Mutating a nanobody against a STAS/SEC14 domain protein

The target is a STAS/SEC14 domain-containing protein from Cytophagales, possibly a single domain of it. The site takes in two helical stretches and neighbouring strands and loops, and mixes hydrophobic side chains with polar and charged ones. Every structure and binding effect described here comes from computation, not experiment.

Target sequence: MHHNEDVECIHMKWTGFATSDKYRHGMNTGLEKVKEKKVSRWLADMAEMGVITPNDQKWTNEDWFARLLAAGIRTAAVVMSKDIFNQLAVKKIGEDMTDNSYTMHFFDDLEEAKKWLSAYKIEEKEEEE

Starting nanobody, a VHH of 124 residues: QVQLVESGGGLVQAGGSLRLSCAASRRSFGLMQRAWFRQAPGKEREFVAKIVWINGYTTYGDSVKGRFTISRDKGKNTVYLQMDSLKPEDTAVYYCAAAVFYSRSPSEDVFAYWGQGTQVTVSS

Numbering runs sequentially along each chain and follows no antibody scheme. Mutations are always in the binder, and each variant is compared with the baseline, the best design up to that point.

The first variant changes A to R at position 99 and S to N at 103, both in CDR3. For predicted binding, the pair is strongly detrimental. A99 only grazes target Q57 and S103 has no stable partner. The variant cannot be placed reliably on the target, and those sparse contacts do not explain why.

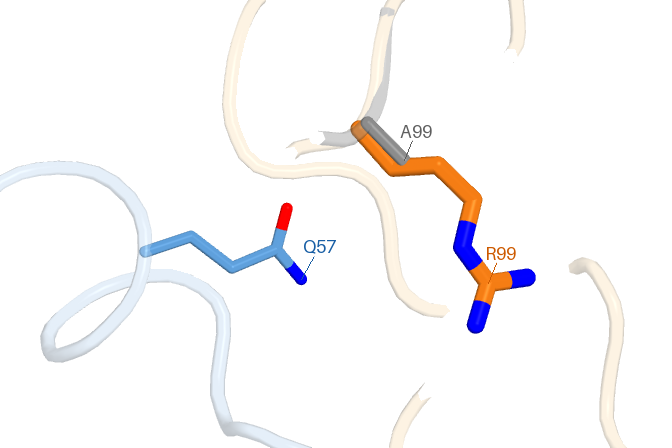
A99R, overlaid on the baseline pose, beside target Q57, with the old side chain gray, the new one orange and target residues blue. These views use one predicted model apiece and draw its polar contacts as dashes; the text counts only contacts that most of the models share.

With V to L at position 52 in CDR2 and F to D at 111 in CDR3, the nanobody is predicted to bind much less tightly. V52 rests against target L88, while F111 brushes target P54. No dependable pose emerges. Leucine may fit poorly against L88, or replacing an aromatic ring with a charge may unsettle CDR3.

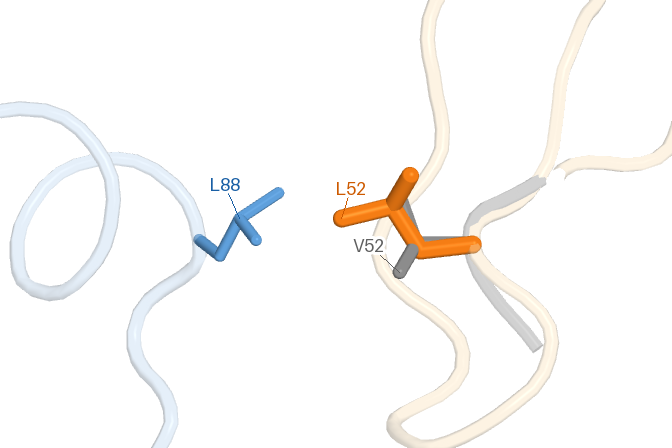
V52L, overlaid on the baseline pose, with target L88.

Swapping N to E at position 55 in CDR2 and F to Y at 111 leaves a weaker predicted binder. N55 hydrogen-bonds to the backbone of target L88. The new pose is uncertain, but a charged glutamate may sit badly against that backbone, and the tyrosine could contribute too.

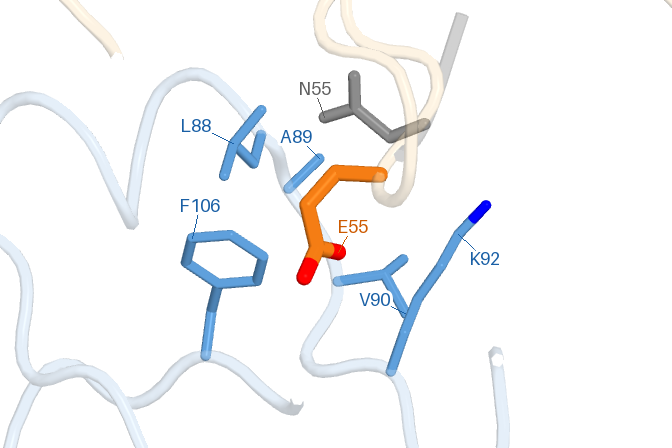
N55E among target L88, A89, V90, K92 and F106.

After Y to K at position 102 and A to L at 112, both in CDR3, predicted binding falls sharply. Y102 lies on target I84 and L88, a greasy surface ill suited to a charge. A112 nestles against target P54, Q57 and K58, with a backbone hydrogen bond to K58. Either change could account for the lack of a credible pose.

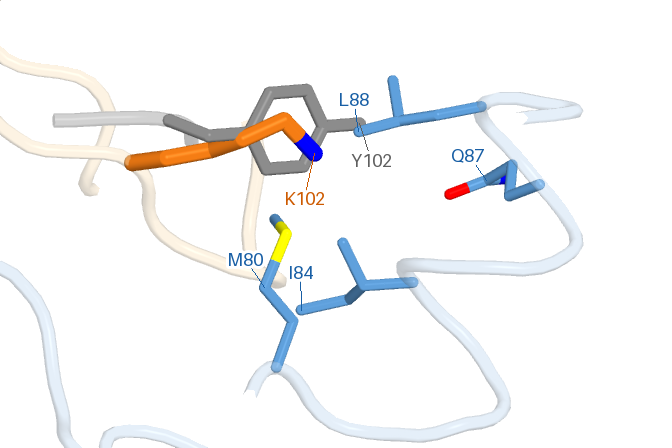
Y102K, overlaid on the baseline pose, near target M80, I84, Q87 and L88.

Changing S to D at position 28 in CDR1 and N to V at 55 is neutral in the prediction. S28 skims target N61 and D99, and the aspartate finds no lasting partner. V55 gives up the hydrogen bond to target L88 but packs against target V90, perhaps an even trade. The baseline is unchanged.

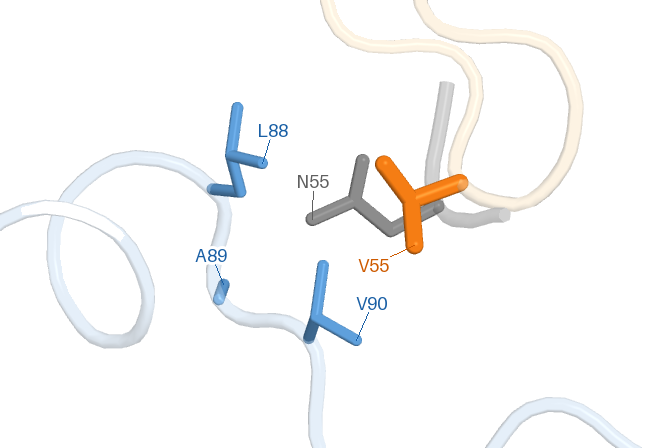
N55V beside target L88, A89 and V90.

The variant with W to L at position 53 in CDR2 and A to W at 112 is expected to bind far less tightly. W53 has no consistent target contact, though it could support its own loop. Tryptophan is probably too large for alanine's place against target P54, Q57 and K58, but there is no trustworthy pose to confirm it.

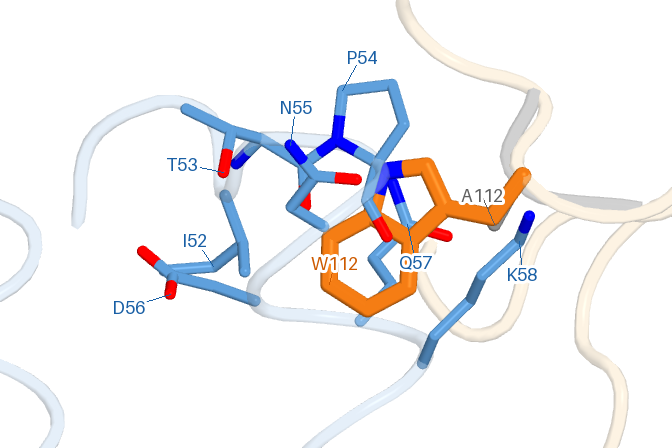
A112W, overlaid on the baseline pose, against the target stretch from I52 to K58.

Putting in N to Y at position 55 and S to L at 103 gives a much weaker modelled binder. Its placement is unresolved. The bulky ring may not fit where N55 meets the backbone of target L88, or leucine at 103 may disturb CDR3 from a position with no regular target contact.

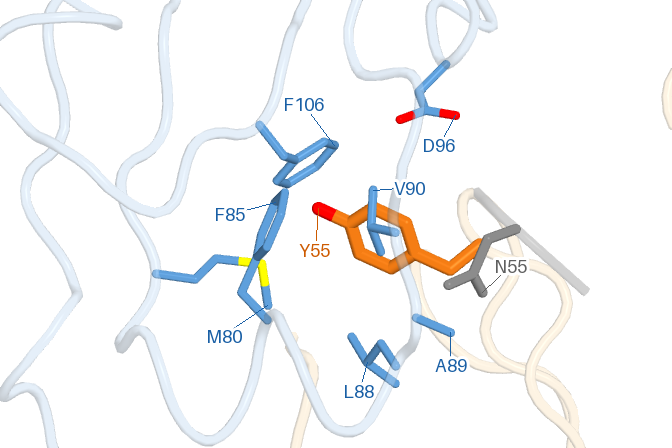
N55Y, overlaid on the baseline pose, with nearby target residues including L88, A89, V90 and F106.

Following S to L at position 103 and A to D at 112, computed binding is greatly reduced. Again no pose is convincing. Target K58 is near enough to suggest a salt bridge, but aspartate may be too large and polar for alanine's niche. The leucine at 103 remains an equally possible cause.

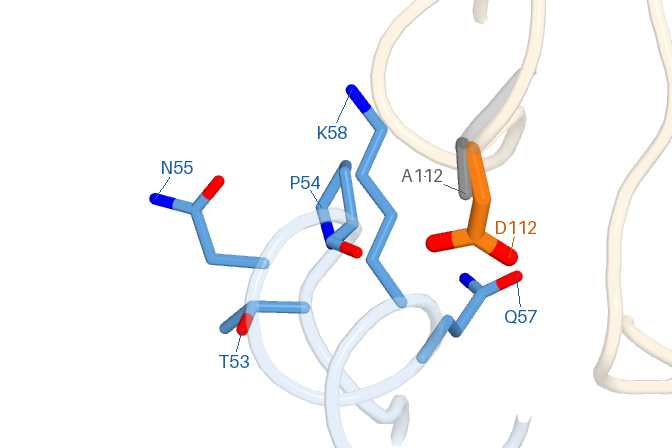
A112D, overlaid on the baseline pose, near target P54, Q57 and K58.

Mutating F to I at position 101 in CDR3 and Y to H at 102 is highly detrimental to predicted binding. F101 packs among target M46, I52, Q57 and T60, and Y102 covers target I84 and L88. The variant has no well-defined pose, plausibly because both replacements are smaller and histidine is also more polar.

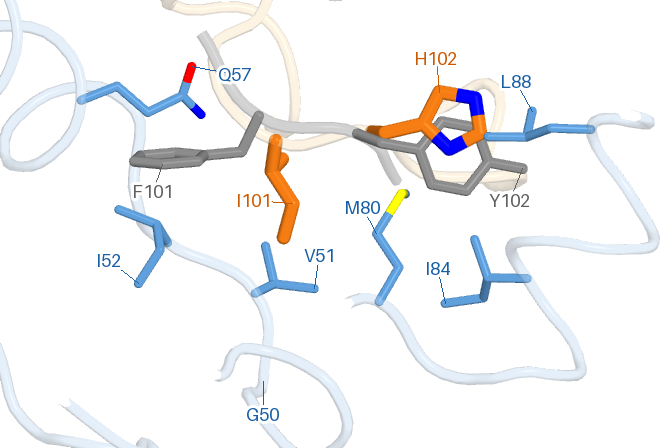
F101I and Y102H, overlaid on the baseline pose, with target residues including I52, Q57, I84 and L88.

A variant combining V to L at position 52 with A to V at 112 is predicted to bind less tightly. How it docks is unclear. Every replacement for A112 has been larger and has accompanied a loss, which suggests little room against target P54, Q57 and K58. None was tested alone, however, and leucine at 52 has now appeared in two losses.

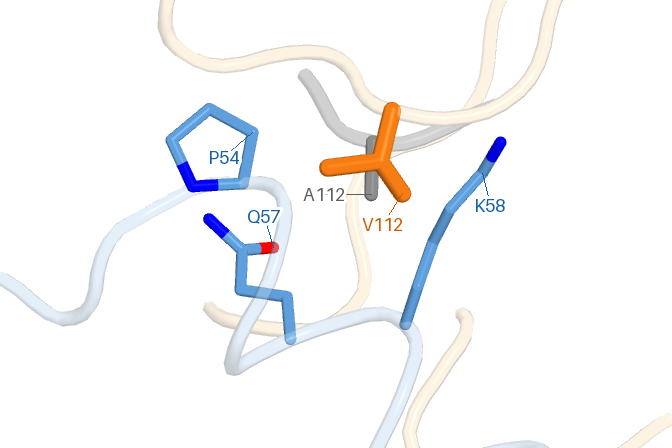
A112V beside target P54, Q57 and K58.

Swapping R to L at position 104 and P to N at 106, both in CDR3, makes a stronger predicted binder. R104 forms a salt bridge with target D83 and a hydrogen bond with target Q87. Leucine loses both and packs on target D83 and I84. Exposed salt bridges often gain little over hydration, so nonpolar cover may be worth more here. Position 106 makes no persistent contact either way, though removing proline could relax the loop. Elsewhere, binder S28 and the G30 backbone gain hydrogen bonds to target N61, and binder Y102 reaches target F106 as binder M32 leaves it. Both mutations enter the baseline.

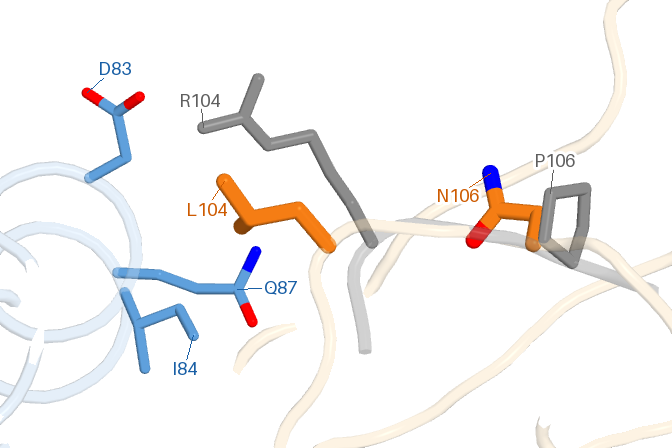
The R104L and P106N variant, with target D83, I84 and Q87.

With G to L at position 30 in CDR1 and R to Y at 34, predicted binding is enhanced. In place of glycine's backbone hydrogen bond to target N61, leucine packs against target T60, N61 and F65. Binder F29 picks up target T98, and binder M32 returns to target F106. The added hydrophobic burial is the likelier explanation, since neither residue at 34 holds a target contact, but an indirect effect is possible. Both are carried forward.

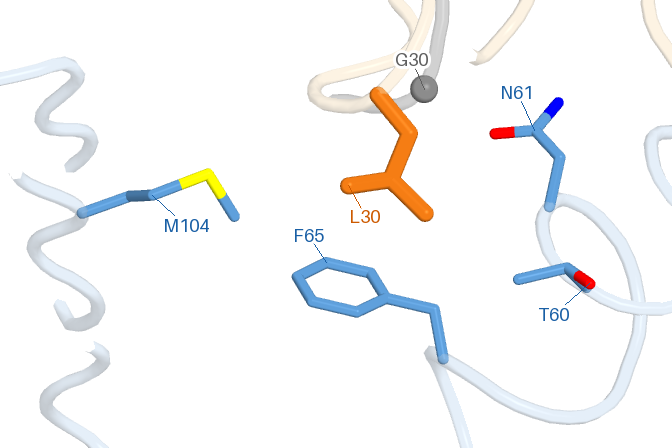
G30L among target T60, N61, F65 and M104.

Changing A to R at position 99 and Y to F at 102 is beneficial for modelled binding. R99 packs along target Q57, which alanine hardly reached. F102 keeps tyrosine's current contacts with target M80, L88 and F106 and adds I84, while binder M32 loses touch with target M104. Shedding the hydroxyl probably suits this hydrophobic patch, although the credit cannot be divided. The earlier loss with R99 may therefore reflect N103 or the different background. This pair joins the baseline.

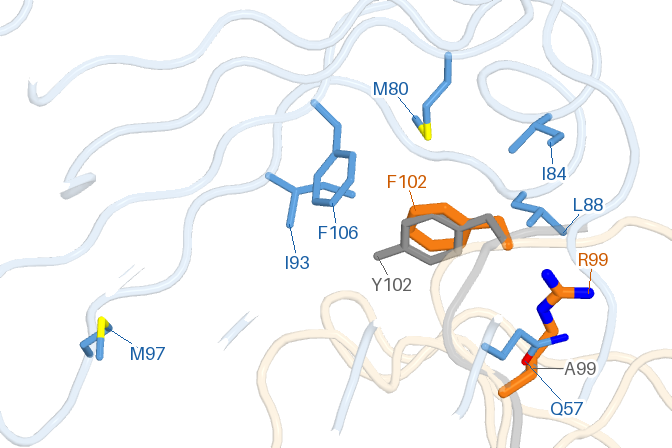
Y102F and A99R with target residues including Q57, M80, I84, L88 and F106.

The variant carrying L to I at position 31 in CDR1 and T to A at 58 in CDR2 is expected to bind about as tightly as the baseline. Both isomers at 31 merely graze target N61, and neither residue at 58 engages the target consistently. Neither mutation is kept.

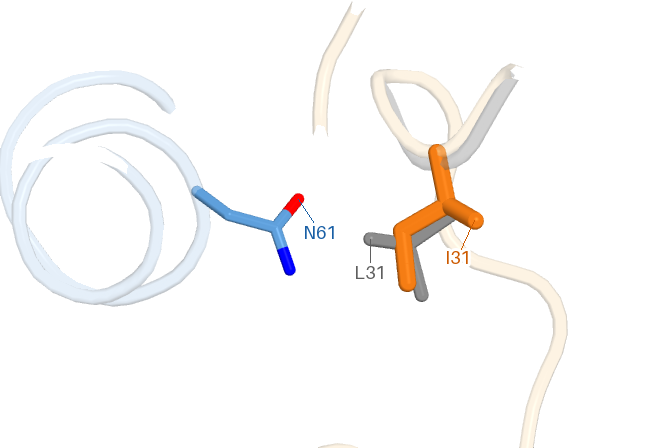
L31I next to target N61.

Swapping R to Y at position 26 in CDR1 and V to I at 52 leaves an equally good predicted binder. Y26 makes glancing contact with target E62, where arginine had no steady partner. Isoleucine rests on target L88 as valine does, perhaps because it keeps the beta branching that leucine lacks. The baseline stands.

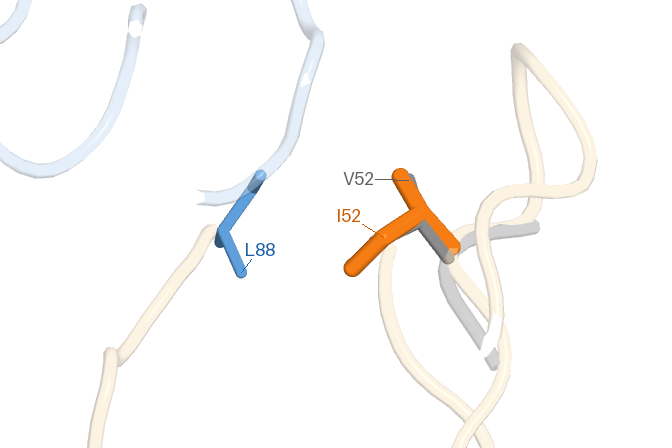
V52I against target L88.

The best design overall carries leucines at 30 and 104, tyrosine at 34, arginine at 99, phenylalanine at 102 and asparagine at 106. It is predicted to bind far better than the start, with a confidently modelled interface.

Final sequence: QVQLVESGGGLVQAGGSLRLSCAASRRSFLLMQYAWFRQAPGKEREFVAKIVWINGYTTYGDSVKGRFTISRDKGKNTVYLQMDSLKPEDTAVYYCAARVFFSLSNSEDVFAYWGQGTQVTVSS

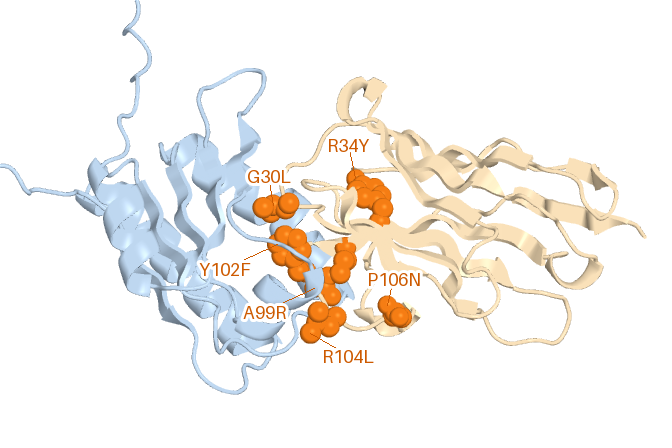
The final complex, with the target pale blue, the binder pale orange and side chains that differ from the start as orange spheres.

For this target, the predictions favor hydrophobic cover anchored by hydrogen bonds. In CDR3, that means aromatic F101 against target M46, F102 on target M80, I84, L88 and F106, and nonpolar L104 along the target helix from D83 to L88. In CDR1, binder F29 and L30 cover target F65. In CDR2, a beta-branched residue at 52 suits target L88, and either asparagine or valine appears acceptable at 55.

On the polar side, target Q57 takes backbone hydrogen bonds from binder V100 and V110 and packing from R99. Binder S28 and Y113 hydrogen-bond to target N61, and Y113 also to target E62. Since all mutations came in pairs, the cautions are inferences: the predictions disfavor anything larger than alanine at 112, charged or smaller polar residues at 102, losing the ring at 101, leucine at 52, glutamate or tyrosine at 55, and replacing S103 or F111.